# Editing an antibody against a MerR family regulator

The target is a MerR family DNA-binding transcriptional regulator from Pseudonocardiaceae, possibly one domain of it.

Target sequence: MASGRPVTTGELTKELGLSVRTVQRYRREGWISPVLVAQGQHARWDIDQVKEQLRVMAEKFRDAAGREQAPRPVRRGR

Starting antibody Fv, each chain numbered sequentially: VH: EVQLVQSGAEVKKPGSSVKVSCKASGYNFRKSTISWVRQAPGQGLEWMGEIVAIFGLAYYAQKFQGRVTITADESTSTAYMELSSLRSEDTAVYYCARETSETDGLDYWGQGTLVTVSS VL: NFMLTQPHSVSESPGKTVTISCTRSSGSIGSYYVQWYQQRPGSAPTTVIYRDNKRPSGVPDRFSGSIDSSSNSASLTISGLKTEDEADYYCQSFDSSTGDLVFGGGTKLTVL

The two are predicted to dock like this:
């Protein structure tokens, strides 16, 4: 019940072992997003949503690396 | 106790690559970010980039974008930094350093790895 | 995109107090925590101050850090100087616009 309550940036960093600057960078890049912005512009986060957002981003980079092993398109005109 | 132990010194030719390892012990490697910082002889500290261990997500300083690759192997608690297209200006001591949410800075440093690029 | 400017060198006598400044060129010094690192010759850096003014375990209380918004700077103050304090000192902050850690240029402290 209470486990779904949005958390502060400080709580998010502690749970994931991230620094505040890392969370700010991920937000700036659009890799994660707060579930709401409270009064005073303080972001609130869903831990499970952030984990999923970052899991997707990590797999995306691994997929790009994996495609580098696949046959490359041959350039036309060479 | 927390320790970061780096691979040994290397001598490289211009145009080649170097890969430095950083083995962590004494803490939960997954709950940390490993930064790489270099120091040319007689010069200051220069941040190169980082990797967030739990997700394997790397970020690079703009100066090094395209030449540096930072990776982590959770099974061995080891981070790696590879710098390609080496030039004489890349001669430096390369450090790995840990950042956690508790300090917001680099609280433990490896011993450094001297990489010498000689023409 | 900012720089952290430190004096190139400072010197002071044993037993005295020295202050090393770290001035941020654009944006507020208070927008992110400032750390201070000590580097003795031939050694890796070690943290003497984190989060502006906190000391890690084992760092003597004669080391202190402060922030001055009016001059847009951070300061490391070392009182009761000892010869073992002779080292290079670096401040460090974070550039939220690039996502980079930013180091000051370093200050060589000489204890005469």
């Amino acid at each position: 019940m209470a486990s779904g309550r949005p958390v502060t940036t400080g709580e998010l960093t502690k749970e994931l072992g991230l620094s505040v600057r890392t969370v700010q960078r991920y937000r700036r890049e659009g890799w994660i997003s707060p579930v709401l912005v409270a009064q005073g512009q303080h972001a609130r986060w869903d831990i499970d949503q952030v984990k999923e957002q970052l899991r997707v981003m990590a797999e995306k980079f691994r997929d790009a690396a994996g495609r580098e092993q696949a046959p490359r398109p041959v350039r036309r005109g060479r | 106790e927390v320790q970061l132990v780096q691979s040994g010194a290397e001598v490289k030719k211009p145009g080649s690559s170097v890969k430095v390892s950083c083995k962590a012990s004494g803490y939960n490697f997954r709950k940390s970010t490993i930064s790489w910082v270099r120091q040319a002889p007689g010069q200051g500290l220069e941040w190169m980039g980082e990797i967030v261990a739990i997700f394997g997500l790397a970020y690079y300083a703009q100066k090094f974008q395209g030449r540096v690759t930072i990776t982590a192997d959770e099974s061995t608690s080891t981070a790696y930094m590879e710098l390609s297209s080496l030039r004489s200006e890349d001669t430096a001591v390369y450090y790995c350093a840990r950042e956690t949410s508790e300090t917001d800075g680099l609280d433990y440093w490896g011993q450094g790895t001297l990489v010498t690029v000689s023409s | 995109n900012f720089m952290l400017t430190q004096p190139h060198s400072v010197s002071e006598s044993p037993g005295k107090t020295v202050t090393i400044s770290c001035t941020r060129s654009s944006g507020s010094i208070g927008s992110y925590y400032v750390q201070w690192y000590q580097q003795r010759p031939g050694s890796a850096p070690t943290t003497v101050i984190y989060r502006d003014n906190k000391r890690p375990s084992g760092v003597p209380d004669r080391f202190s850090g402060s922030i001055d918004s009016s001059s847009n700077s951070a300061s490391l103050t070392i009182s009761g100087l000892k010869t073992e304090d002779e080292a290079d000192y670096y401040c460090q902050s974070f550039d939220s616009s690039t996502g980079d850690l930013v180091f000051g240029g370093g200050t060589k402290l000489t204890v005469l």

Every structure here is computed, and effects on binding are judged from those models rather than measured.

## CDR-L3 and CDR-H1

Problem: The first trial is light Phe94Tyr in CDR-L3. The starting design has no reliable pose from which to read contacts. How would you characterise the outcome?

Solution: Greatly improved predicted binding, so this becomes the baseline. Light Tyr94 packs on target Arg21. The added hydroxyl may suit that polar neighbourhood, though no hydrogen bond appears.

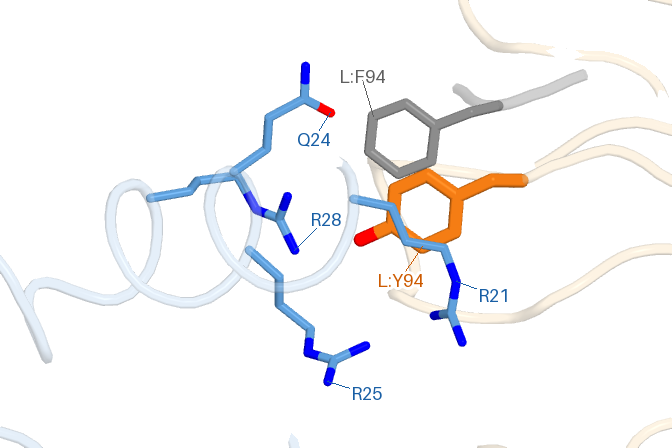
Light Phe94Tyr, with the old side chain gray, the new one orange, and target Arg21, Gln24, Arg25 and Arg28 blue. Each close-up shows one of several predicted models, with close polar atoms joined by dashes; a bond that most other predictions lack is treated as absent in the text.

Problem: Heavy Lys31 in CDR-H1 rests against target Gly17. Is Lys31Ser harmful or helpful?

Solution: Very harmful, the prediction suggests, and the baseline stays. No dependable pose remains. Serine may be too short to reach the target loop.

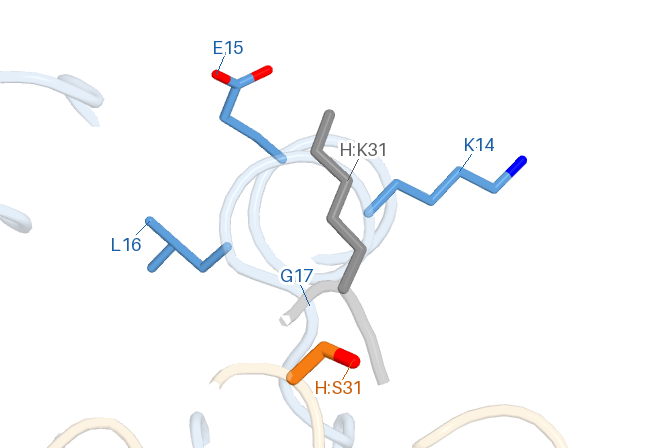
Heavy Lys31Ser beside target Lys14, Glu15, Leu16 and Gly17.

Problem: Light Ser97 in CDR-L3 only grazes target Arg76. Is Ser97Phe worth making?

Solution: Probably not; predicted binding falls sharply, and the pose becomes uncertain. A bulky ring may disturb the loop's fit.

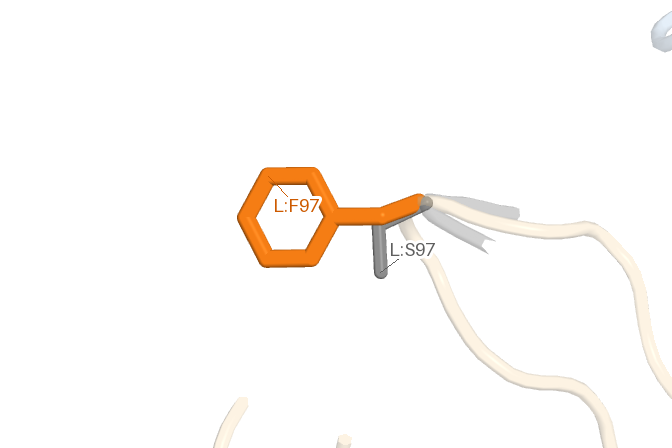
Light Ser97Phe laid onto the earlier pose, with no target residue close enough to draw.

## CDR-H2 and CDR-L3

Problem: This trial combines heavy Tyr59His in CDR-H2 with light Tyr94Trp and Thr98Glu. Heavy Tyr59 touches target Arg25, Pro73 and Val74, light Tyr94 touches target Arg21, and light Thr98 has no regular partner. Does the combination compromise binding?

Solution: No, predicted binding improves, and all three edits enter the baseline. Heavy His59 packs on target Arg25, light Trp94 on target Arg21, and light Glu98 brushes target Arg25 and Arg28. The backbones of light Ser97 and Gly99 gain hydrogen bonds to target Arg28 and Arg21 respectively, while light Tyr32 leaves target Arg21. This trial alone cannot credit any single edit.

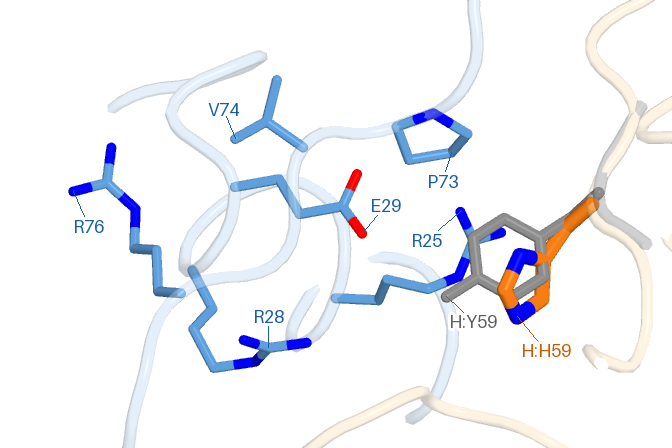
Heavy Tyr59His near target Arg25, Arg28, Pro73 and Val74.

Problem: Heavy His59 lies against target Arg25. Would skipping the reversal, His59Tyr, mean missing a better binder?

Solution: No, predicted binding declines, so histidine stays. Tyrosine also touches target Arg25, leaving the difference unexplained by contacts.

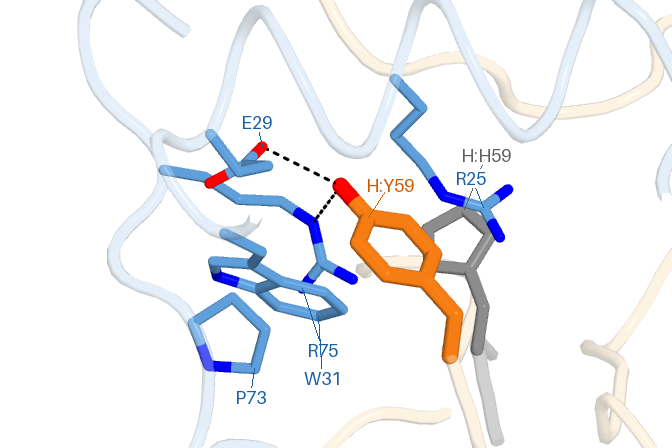
Heavy His59Tyr near target Arg25, Glu29 and Trp31.

Problem: Light Leu101 in CDR-L3 packs against target Arg21. What outcome do you expect from Leu101Met?

Solution: Severely impaired binding in the model. Methionine makes no lasting contact, and light Ser96 and Ser97 lose their backbone hydrogen bonds to target Arg28. Leucine's branched, nonpolar side chain may brace the loop.

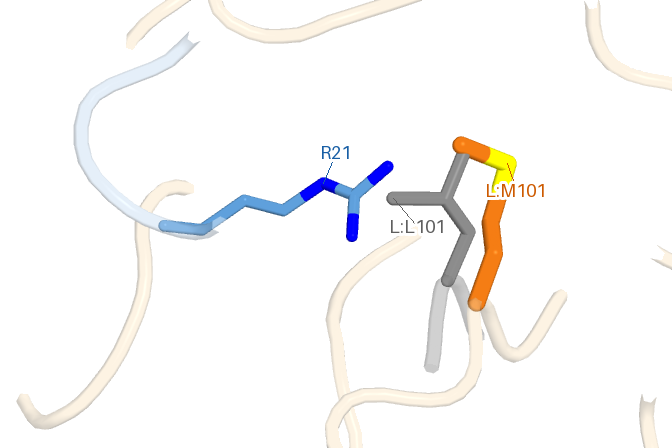
Light Leu101Met beside target Arg21.

Problem: Light Glu98 only skims target Arg25 and Arg28. Does the reversal Glu98Thr help or harm?

Solution: It is predicted to help, and becomes the baseline. Light Thr98 hydrogen-bonds to both arginines through its backbone. Loop shape seems to matter more here than an opposite charge.

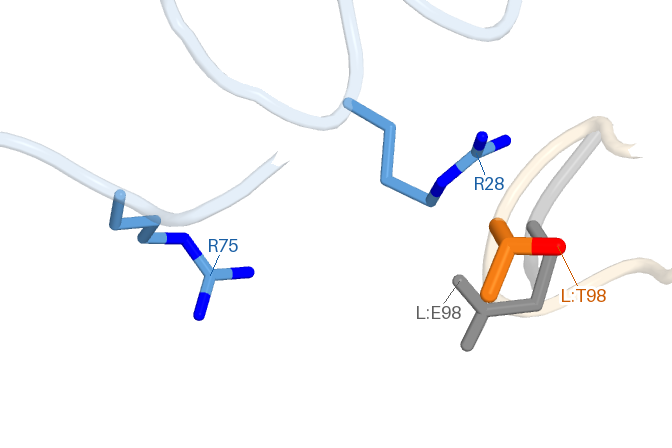
Light Glu98Thr with target Arg28 and Arg75.

Problem: Light Asp100 in CDR-L3 forms a salt bridge with target Arg25. Is Asp100Gly worthwhile?

Solution: Probably not; a large loss is predicted. Glycine holds no contact, light Trp94 loses a hydrogen bond to target Gln24, and light Ser97 and Thr98 lose theirs to target Arg28. The salt bridge likely anchors the surrounding loop.

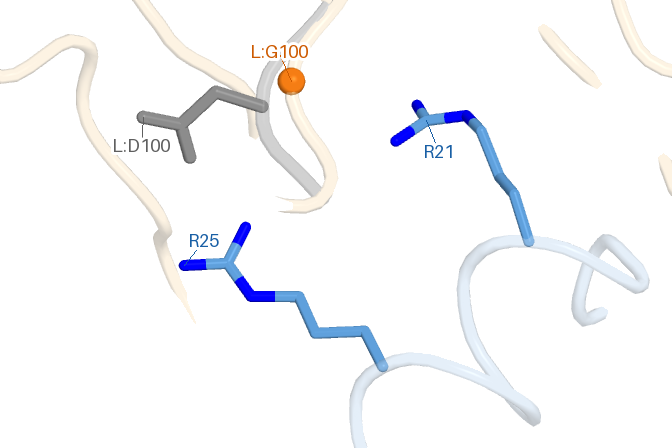
Light Asp100Gly with target Arg21 and Arg25.

Problem: Light Trp94 packs on target Arg21 and hydrogen-bonds to target Gln24. Does Trp94Asp compromise binding relative to the baseline?

Solution: Yes, heavily, by prediction. Aspartate still touches target Arg21 but lacks the hydrogen bond, and heavy Asp104 in CDR-H3 stops packing on target Ser19 and Val20. Given the earlier gain from tyrosine, this site seems to prefer a large ring bearing a polar group.

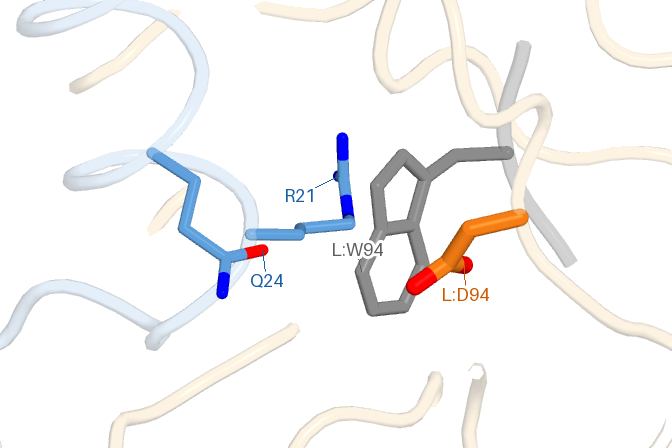
Light Trp94Asp beside target Arg21 and Gln24.

Problem: Light Leu101Glu puts an acid where leucine leans on target Arg21. Would leaving it out cost us a better binder?

Solution: No, computed binding drops steeply, with no trustworthy pose. The cost of burying a carboxylate may outweigh any attraction to the arginine.

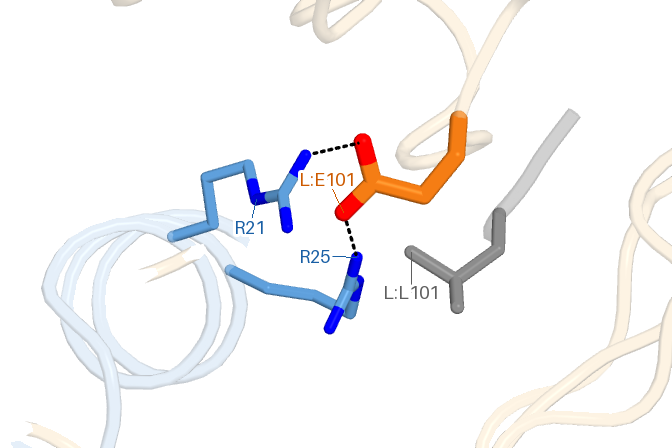
Light Leu101Glu with target Arg21 and Arg25.

## CDR-H3 and the other loops

Problem: Heavy Glu99 in CDR-H3 makes a salt bridge with target Arg21, and both packs against and hydrogen-bonds to target Ser19. How would you characterise Glu99Thr?

Solution: Much weaker predicted binding. Threonine only brushes those residues, and heavy Asp104 loses its packing on target Ser19. Heavy Lys31 trades its contacts with target Gly17 and the Glu15 backbone for packing and a salt bridge with target Glu15, while heavy Thr33 hydrogen-bonds to the target Gly17 backbone. These gains apparently cannot replace glutamate's reach and charge.

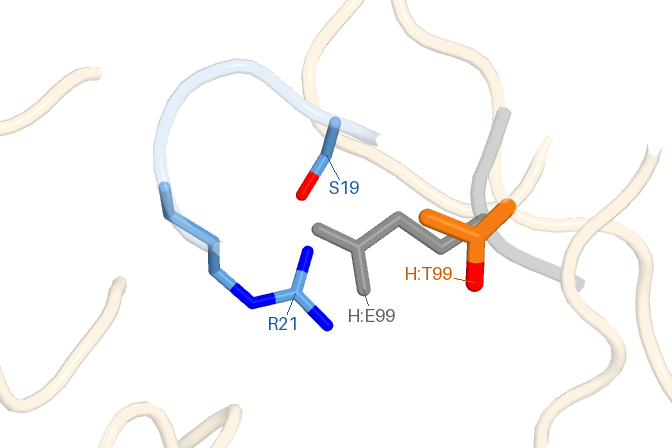
Heavy Glu99Thr beside target Ser19 and Arg21.

Problem: This trial joins heavy His59Tyr with light Trp94Asp and Ser97Ile. Heavy His59 now packs on target Arg25, Tyr26 and Trp31, hydrogen-bonding to that tyrosine. Light Trp94 engages target Arg21 and Gln24, and the light Ser97 backbone bonds to target Arg28. Harmful or helpful?

Solution: Very harmful in the model. The pose shifts: heavy Tyr59 keeps only target Arg25, light Asp94 only target Arg21, and light Ile97 no stable partner. Light Gly99 gains a backbone bond to target Arg25, but heavy Lys31, heavy Asp104 and light Thr98 each lose a contact. Light Trp94Asp, damaging by itself, probably contributes; the share of light Ser97Ile is unknown.

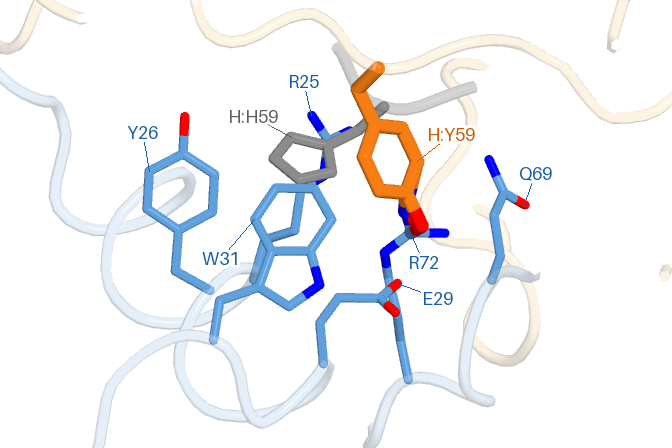
Heavy His59Tyr in the combined trial, near target Arg25, Tyr26 and Trp31.

Problem: The baseline still has heavy His59 against target Arg25, Tyr26 and Trp31. Is His59Tyr alone worth it, now that light Thr98 is back?

Solution: Probably not; binding is predicted to fall. The new ring touches target Arg25 and Trp31 but loses target Tyr26. Histidine's smaller ring may fit better, consistent with the earlier reversal.

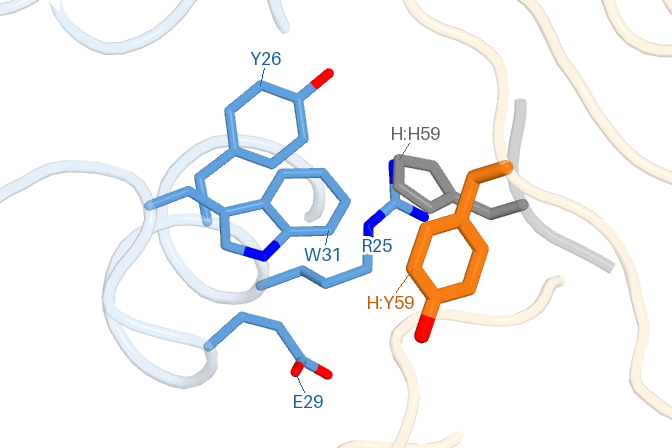
Heavy His59Tyr with target Arg25, Tyr26, Glu29 and Trp31.

Problem: Heavy Glu99Tyr replaces the acid holding target Ser19 and Arg21 with an aromatic ring. Does it compromise binding?

Solution: Yes, the predicted loss is large, and no clear pose emerges. As with threonine, the missing charge is a likely cause, perhaps compounded by bulk.

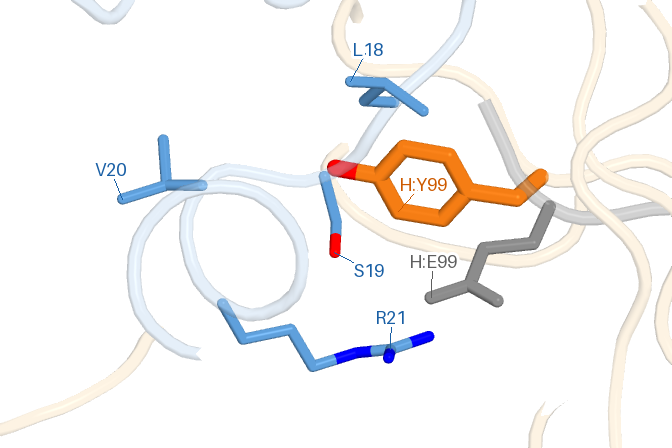
Heavy Glu99Tyr with target Leu18, Ser19, Val20 and Arg21.

## CDR-L3 beside the arginines

Problem: Light Leu101Asp offers a shorter acid where leucine meets target Arg21. Would passing it over mean missing a better binder?

Solution: No, modelled binding is far worse and the complex has no settled arrangement. Aspartate branches like leucine, which suggests that nonpolar character matters along with shape.

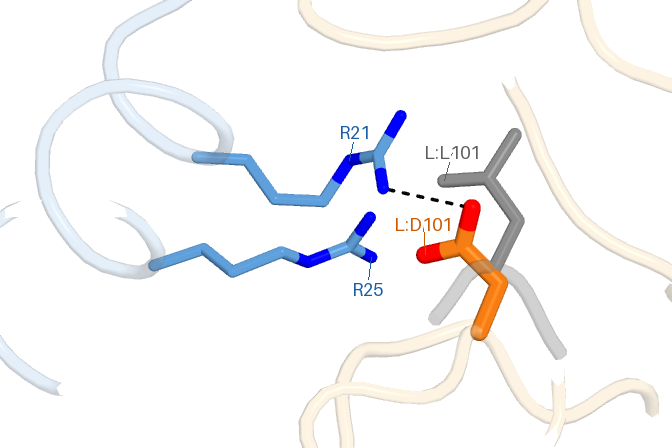
Light Leu101Asp with target Arg21 and Arg25.

Problem: Light Asp100Arg reverses the charge paired with target Arg25. What is the outcome?

Solution: Greatly impaired predicted binding. The new arginine finds no steady partner. Heavy Lys31 and light Ser97 lose hydrogen bonds to target Glu15 and Arg28 respectively, and heavy Asp104 leaves target Ser19. As with glycine, the lost salt bridge is the likely cause, possibly worsened by repulsion.

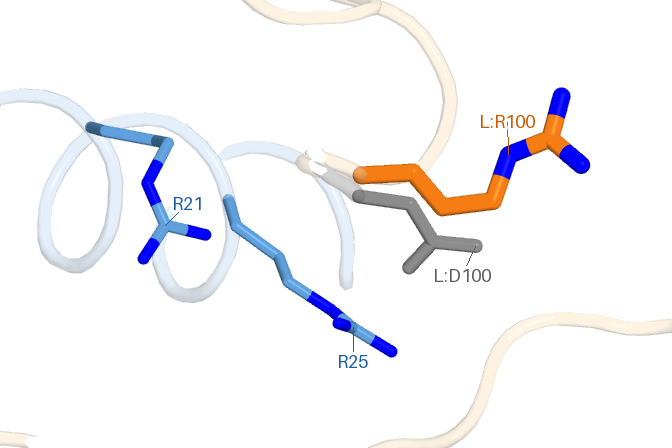
Light Asp100Arg with target Arg21 and Arg25.

## The whole interface

The best design is the baseline left by light Glu98Thr. It differs from the start by heavy Tyr59His and light Phe94Trp, has a confidently modelled interface, and is predicted to bind far better.

Final sequence: VH: EVQLVQSGAEVKKPGSSVKVSCKASGYNFRKSTISWVRQAPGQGLEWMGEIVAIFGLAHYAQKFQGRVTITADESTSTAYMELSSLRSEDTAVYYCARETSETDGLDYWGQGTLVTVSS VL: NFMLTQPHSVSESPGKTVTISCTRSSGSIGSYYVQWYQQRPGSAPTTVIYRDNKRPSGVPDRFSGSIDSSSNSASLTISGLKTEDEADYYCQSWDSSTGDLVFGGGTKLTVL

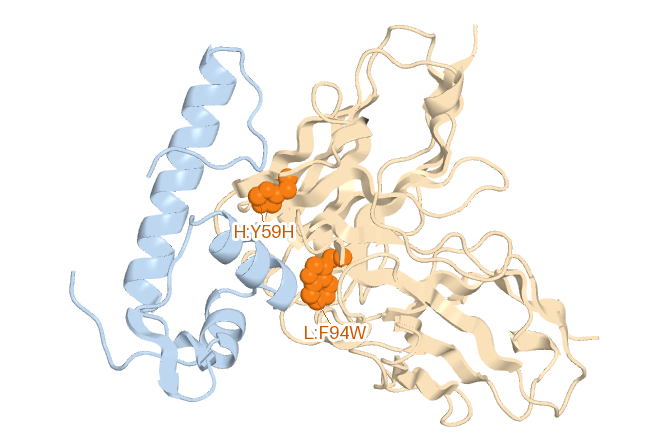
The final complex, target pale blue and binder pale orange, with heavy His59 and light Trp94 as orange spheres.

The predictions favor a binder organised around target Arg21, Arg25 and Arg28. Target Arg21 takes salt bridges from heavy Glu50 and Glu99, with packing from leucine at light 101 and a polar aromatic at light 94, where tryptophan and tyrosine are never compared in isolation. Target Arg25 pairs with light Asp100 and lies against the compact ring of heavy His59. The backbone of light 96 to 99 supplies hydrogen bonds across all three arginines, with serine favored at light 97 and threonine at light 98.

Heavy Lys31 lends its long side chain to target Glu15 and Gly17. Heavy Ile54, Phe55 and Leu57 cover a largely hydrophobic patch including target Leu16, Trp31, Leu54 and Phe61, though no trial tests them.

The models disfavor removing the acids at heavy 99 and light 100, adding acids at light 94, 98 or 101, and placing methionine at light 101, serine at heavy 31 or bulk at light 97. Even on this arginine-rich surface, negative charge appears useful only where it is positioned to pair.